The target was a bacterial DUF4258 domain-containing protein, with the sequence: MPTFLSYKEDKMSSFEPPYFEIVTPLGIKVRTTLSHWTKIITIKHPIMAGQENIVKQTLQFPTEIRRSKTDLDVYLYYKYQLPYFVCVVAKHLNRDGFIITAYRTNNIKRGDLIWTT

The starting design was a 63-residue minibinder: MSEREIKEFRAYVISKLEELIRELKKGNDDIAREILQEIQQAIVFASSDIIEELLEEEDEEDQ

The two are predicted to dock like this:
């Protein structure tokens, strides 16, 4: 019996694999982890609970993308789901991106438009 | 972040930076890139609440 299985138990706690990853129209691989997604849906934006599919669609097929005025690595991916919008906020670092938050809104005022469908 | 969360973040990042230095000295660039990505993810998570708060203020330029 190989002994390397016991080493796997010790090392799993230091790295969390992606919960999901989507390549956006900007060519950025945007991801999140289960722990961060759980924080979003339990603490920050509970209405997003169970909404992983619309978040993925918003990243993959946004209606428009805006760039934050205050942090030039932060991008806002919007999907029109009238009567509301879904926004997925990601920080881009080179060719990778990490979800900051996701929410529903009636207003698109943040950021400068840089891409539209 | 709580004081405990800040201490855990500090310890995690210091440990990862030490790993990064060792792998860079060995010339293991692929492993170094993975470690860099782990550090970047930790920083984004630690700052995510602040980033969202600043974005909300961006709307309120009004004046």
């Amino acid at each position: 019996m190989p002994t390397f299985l016991s080493y796997k138990e010790d090392k799993m706690s230091s790295f969390e694999p992606p919960y999901f990853e989507i390549v956006t129209p900007l060519g950025i691989k945007v991801r999140t982890t289960l722990s961060h997604w759980t924080k979003i849906i339990t603490i920050k934006h509970p209405i997003m609970a169970g909404q992983e599919n619309i978040v993925k669609q918003t990243l993959q097929f946004p209606t428009e993308i805006r760039r934050s005025k205050t942090d030039l690595d932060v991008y806002l991916y919007y999907k029109y789901q009238l009567p509301y919008f879904v926004c997925v906020v990601a920080k881009h670092l080179n060719r990778d991106g990490f979800i900051i938050t996701a929410y529903r809104t009636n207003n698109i005022k943040r950021g400068d438009l840089i891409w539209t469908t | 972040m709580s004081e405990r969360e800040i201490k855990e973040f500090r310890a995690y990042v210091i440990s990862k930076l030490e790993e990064l230095i060792r792998e860079l000295k060995k010339g293991n660039d692929d492993i170094a890139r993975e470690i860099l990505q782990e550090i970047q993810q930790a920083i984004v998570f630690a700052s995510s609440d602040i980033i969202e708060e600043l974005l909300e203020e961006e709307d309120e330029e009004d004046q």

The binder's second helix lay across target strands bearing V74, V89, L93, F98 and I100. Its acidic side chains met the target's K39 and K44, on a helix, and R110, in a loop. All structures and binding effects described here were predictions from computer models, not measurements. Each trial mutated the best binder so far, called the parent.

## Trial 1

Under F45Q/E52N, the predicted interface became far weaker. In the parent, F45 rested on target H36, while E52 formed a salt bridge with target K44 and hydrogen bonds to target H45 and T101. Asparagine is shorter and uncharged, so it could not preserve that bridge. The variant had no reliable placement, and the two effects could not be separated.

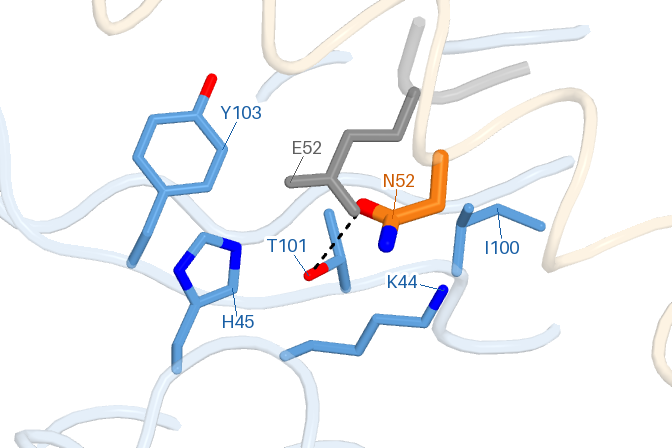
E52N near target K44, H45 and T101, with the old side chain gray, the new one orange and target residues blue. In every panel, a dashed line is a polar contact in that particular model; a bond that most other predictions lack is treated as absent in the text.

## Trial 2

Q41N/E52P/E56M computed as strongly negative for binding, with no convincing bound arrangement. Q41 had touched target F98, and E56 target R110. Proline at 52 removed the carboxylate and probably disturbed the helix, since it lacks a backbone amide hydrogen.

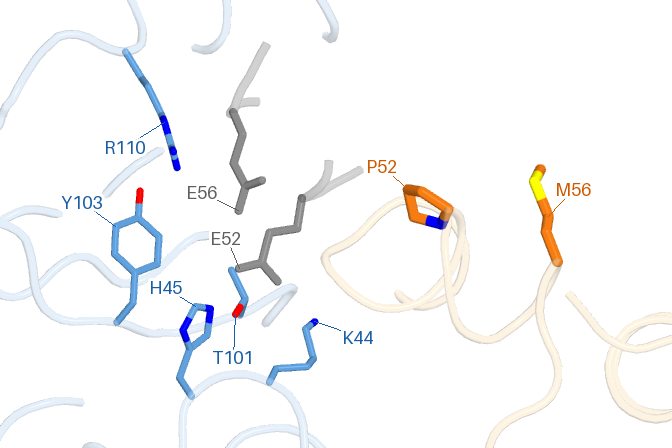
E52P/E56M laid onto the parent's pose, near target K44, H45, T101 and R110.

## Trial 3

Modeling suggested that, upon E52D/L55Y, the binder lost much of its affinity, and its position became uncertain. Aspartate kept the charge of E52 but shortened its reach. L55 had nestled against target V74 and V89, where tyrosine may have been too bulky. Either change could have been responsible.

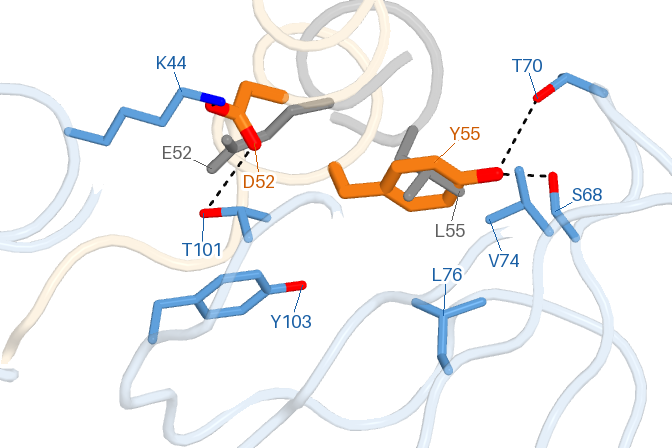
E52D/L55Y near target K44, V74 and T101.

## Trial 4

With S48Q, the modeled interface weakened greatly, and no dependable pose emerged. S48 had sat against target I100 in the middle of the interface. That one substitution sufficed suggested there was little room here for a longer side chain.

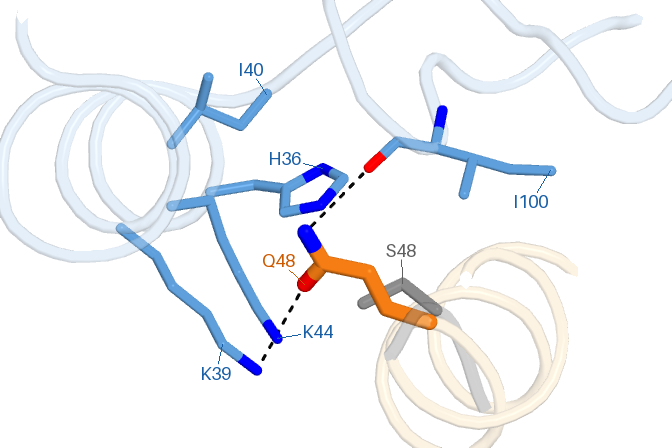
S48Q near target H36, K39 and I100.

## Trial 5

For F45N, the computed outcome was strongly positive, and this variant became the parent. Asparagine still touched target H36. Binder Q41 gained contact with target T33, and V44 with target I100, although L55 lost a backbone hydrogen bond to target R110. A small polar residue probably let the helix settle better than the aromatic ring had.

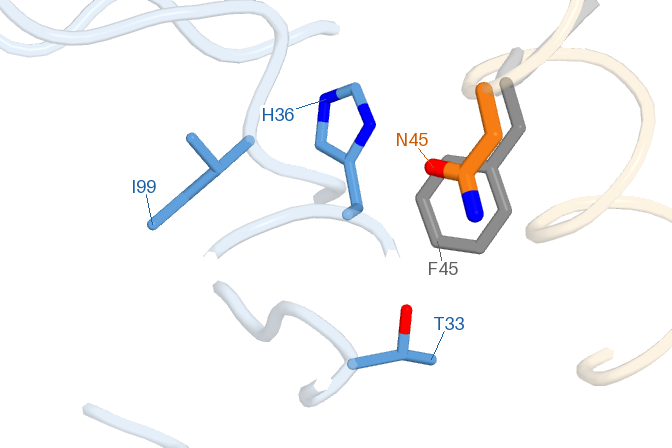
F45N near target T33, H36 and I99.

## Trial 6

Upon E34P/E52I/L55F, the binder was predicted to lose much of its affinity and could not be placed with confidence. E34 had only grazed target F15, but proline risked bending the helix. Isoleucine could not reproduce the polar bonds of E52, and phenylalanine may have crowded the pocket that held L55.

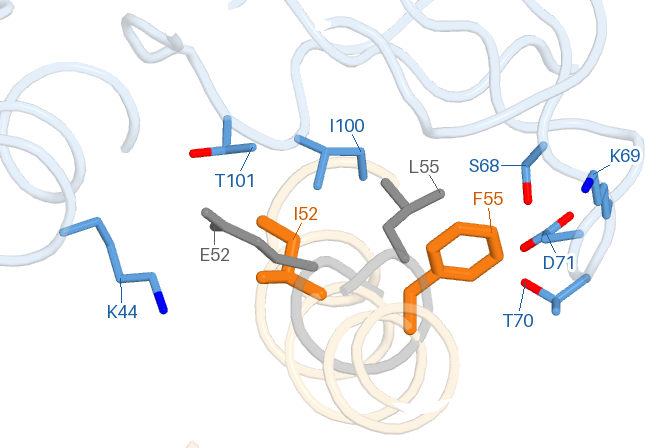
E52I/L55F laid onto the parent's pose, near target K44, S68, T70 and T101.

## Trial 7

Under L17S, the predicted interface was neither stronger nor weaker, and the parent was kept. This first-helix position made no lasting contact with the target as leucine or serine, which probably explained the indifference.

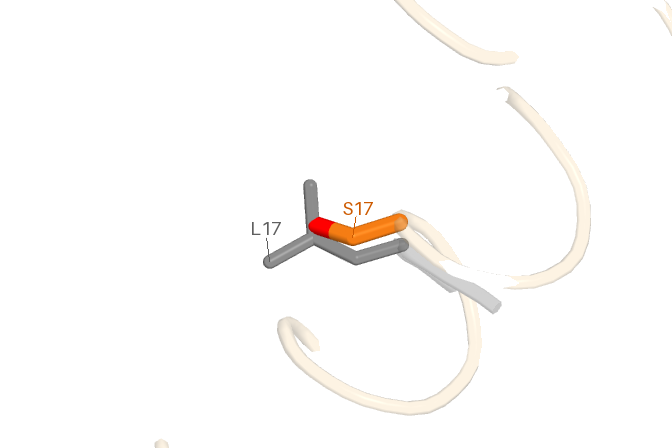
L17S, with no target residue close enough to be drawn.

## Trial 8

Q37L computed as roughly flat for binding and was not adopted. In the parent, Q37 hydrogen-bonded to target R31 and touched target F98; leucine leaned on target D96 instead. New contacts from binder E34 to target F15, and from E38 to the backbone of target E16, may have offset the loss.

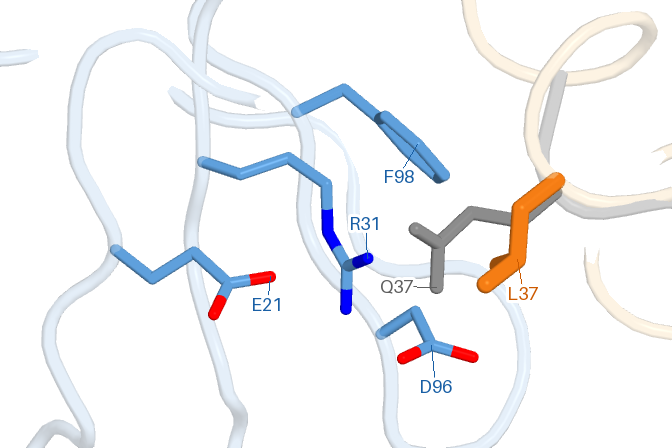
Q37L near target R31, D96 and F98.

## Trial 9

Modeling suggested that, upon N45L/S48A, the binder lost affinity. The new residues still touched target H36 and I100, respectively, but the binder shifted, and Q37 lost its hold on target R31 and F98. Both mutations removed polar groups, so making this stretch more hydrophobic apparently did not suit it.

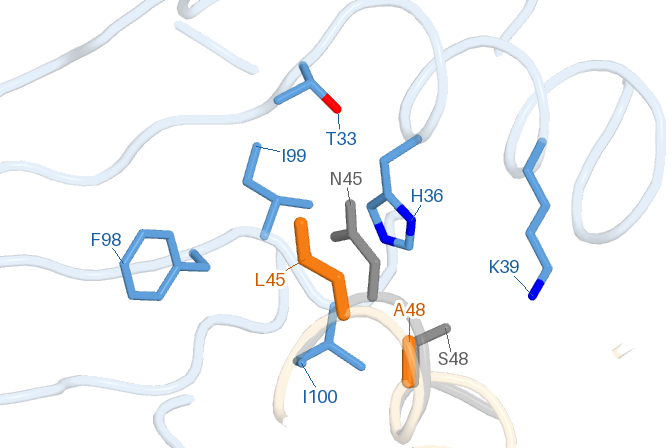
N45L/S48A near target T33, H36 and I100.

## Trial 10

With I31L/I35A/L55Y, the modeled interface became much weaker, leaving no trustworthy pose. Neither isoleucine had consistently touched the target, though they may have supported the binder's fold. Tyrosine again replaced the leucine that fitted against target V74 and V89, making crowding a plausible but unproven cause.

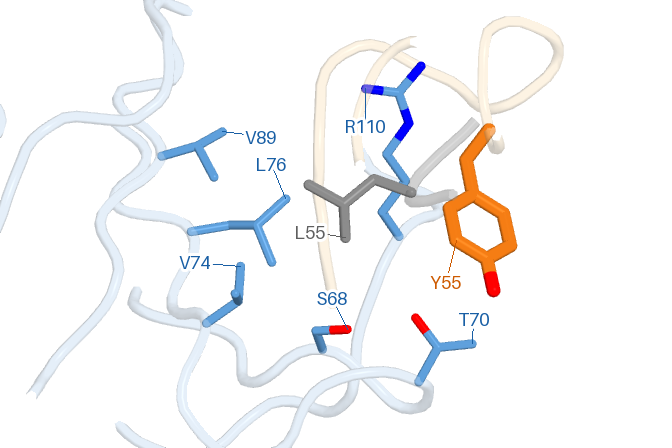
L55Y laid onto the parent's pose, near target V74, V89 and R110.

## Trial 11

For E38Q/N45L/D59P, the computed outcome was negative. Q38 stayed on target F15 and L45 touched target F4 as well as H36, but proline gave up the contacts of D59 with target K109 and R110. Binder E60 gained a salt bridge to K109. As in trial 9, the pose moved and Q37 left target R31 and F98, hinting that their shared mutation, N45L, was responsible.

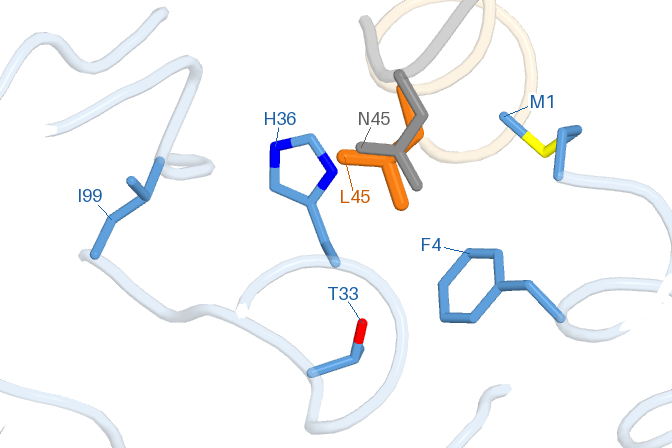
N45L near target F4, T33 and H36.

## Trial 12

Upon E34I/S48N, the binder's predicted affinity fell sharply, and its bound position was unresolved. E34 had lain at the fringe, near target F15. The larger residue at 48, beside target I100, was the likelier cause, given the result of S48Q.

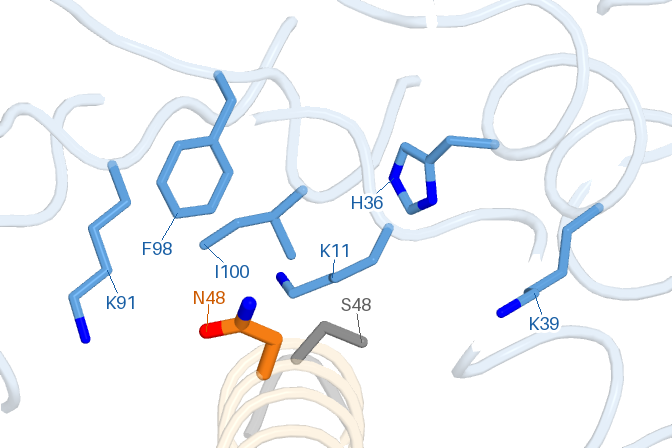
S48N near target H36, F98 and I100.

## Trial 13

Under I51F, the predicted interface became far weaker. Phenylalanine kept the contact with target I100 and added one with target K91, while binder E58 lost a hydrogen bond to target T70. These modest changes did not fully explain so large a penalty; the rigid ring may have fitted poorly.

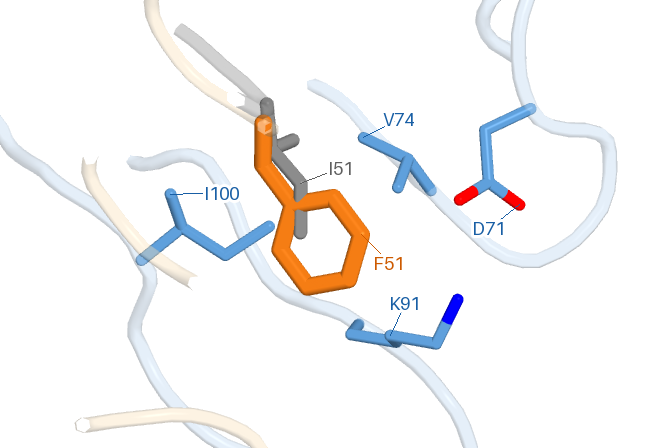
I51F near target V74, K91 and I100.

## Trial 14

S48H/D49Y computed as strongly unfavorable for binding, with no credible placement on the target. Histidine put a ring where serine had fitted against target I100. Tyrosine removed the charge with which D49 had paired with target K39 and K44. Crowding and lost attraction could both have contributed.

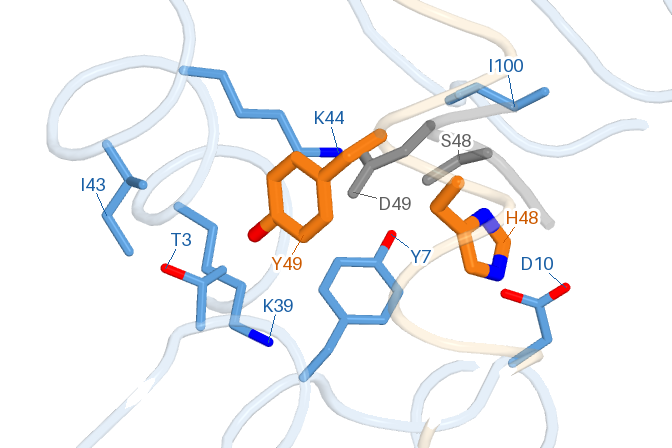
S48H/D49Y near target K39, K44 and I100.

## Trial 15

Modeling suggested that, upon K16F/E52Y/L55I, the binder lost much of its affinity and had no well-defined pose. Binder K16 had merely brushed target S14 and F15. Tyrosine at 52 could not form the salt bridge to target K44, and isoleucine at 55 offered a differently branched shape to target V74 and V89.

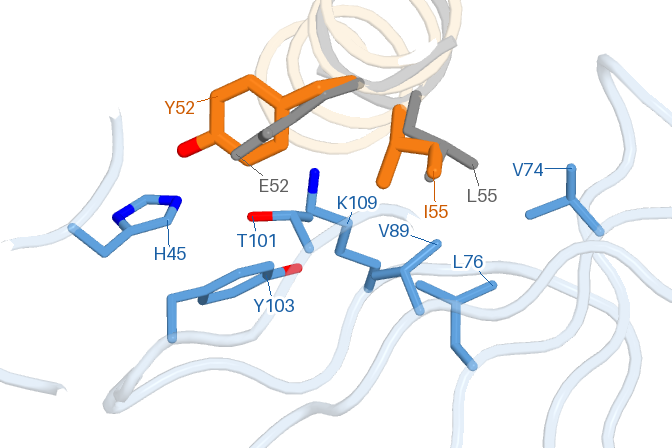
E52Y/L55I near target H45, V74, V89 and T101.

## Trial 16

With E34A/E52R/D59M, the modeled interface weakened greatly, and the binder's location was uncertain. Besides trimming the peripheral E34, the mutations removed the acidic partners of target K44 and R110. Arginine at 52 probably also repelled K44.

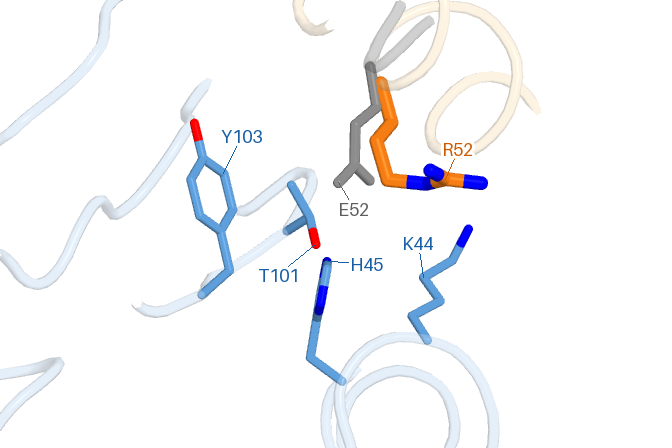
E52R near target K44, H45 and T101.

## Trial 17

For Q37R/Q40N/D62N, the computed outcome was positive, and all three mutations were carried forward. R37 formed a salt bridge with target D96 and still touched target F98, though it lay near the like charge of target R31. N40 kept the contacts with target L93 and F98, and N62 came lightly against target K69 and K109. Binder L55 regained its backbone bond to target R110, while V44 left target I100. The new charge pair was a plausible source of the gain, but was not tested alone.

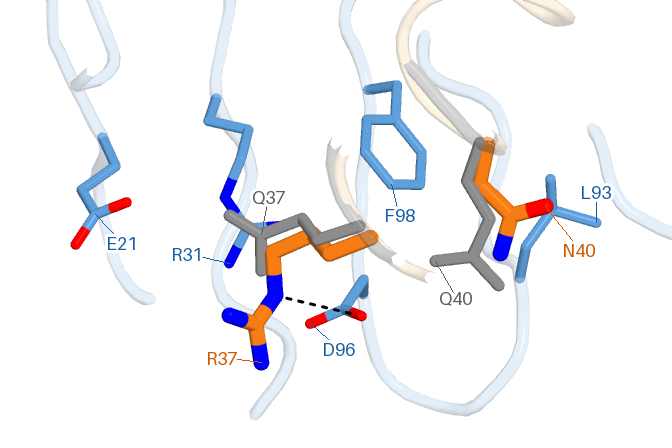
Q37R/Q40N near target R31, L93, D96 and F98.

## Trial 18

Upon I35E/D59E, the binder gained predicted affinity, and this variant became the parent. Unlike the isoleucine, E35 engaged the target, pairing with K11 and resting on F15. E59 kept the salt bridge to target R110 and also touched target K109. The binder's first helix joined in: E19 paired with target K11, and E23 and K26 hydrogen-bonded to target Y7. The broader interface probably helped, although neither mutation could be credited individually.

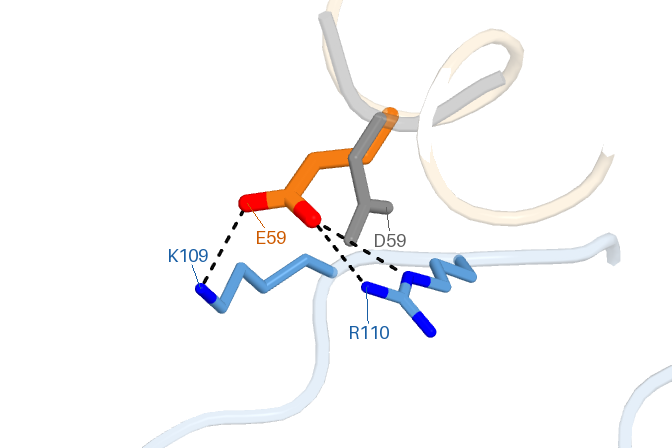
D59E near target K109 and R110.

## Trial 19

Under E19W, the predicted interface became far weaker. Tryptophan lost the salt bridge to target K11 and found no stable contact in its place. Binder E23 and K26 also let go of target Y7, and I31 of target K8, suggesting that E19 had helped anchor this whole patch.

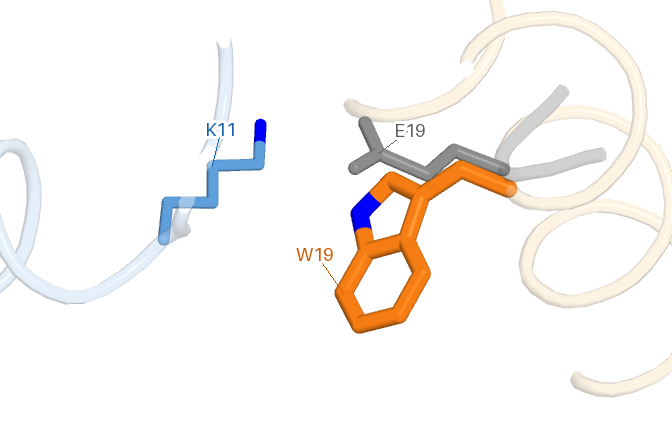
E19W near target K11.

## What the target favored

The best design came from trial 18 and carried I35E/Q37R/Q40N/F45N/D59E/D62N. Its interface was modeled confidently, and its predicted binding was far better than at the start.

Its sequence was: MSEREIKEFRAYVISKLEELIRELKKGNDDIAREELREINQAIVNASSDIIEELLEEEEEENQ

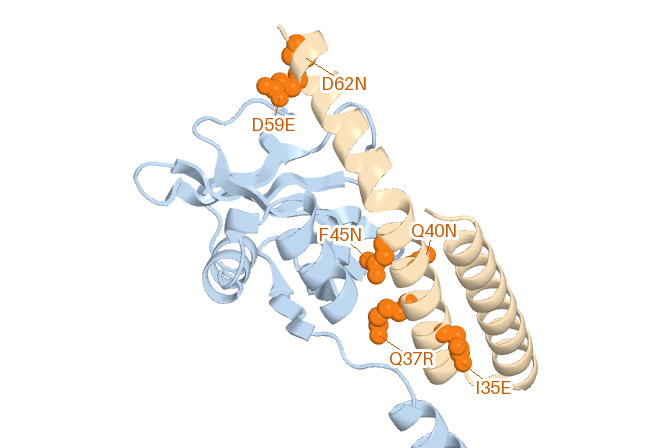
The final complex, with the target pale blue, the binder pale orange and side chains that differ from the start shown as orange spheres.

At the center, the predictions favored a close fit from modest side chains: asparagine at 45 beside target T33 and H36, serine at 48 and isoleucine at 51 against target I100, and leucine at 55 on target V74 and V89. Binder N40, Q41 and V44 covered target F98.

Around this center, they favored complementary charges: E19 and E35 for target K11, D49 for K39 and K44, E52 for K44, and E59 for R110. Binder R37 paired with target D96, while E58 hydrogen-bonded to target S68 and T70. Only at 19 was one of these charges tested alone, but every variant that replaced E52 fared far worse.

The predictions argued against larger side chains at 48, an aromatic ring at 51, and tryptophan in place of E19. Less certainly, because other mutations accompanied them, they also disfavored leucine at 45, rings at 55, prolines in the second helix, and the loss of the acidic residues facing the target's lysines and R110.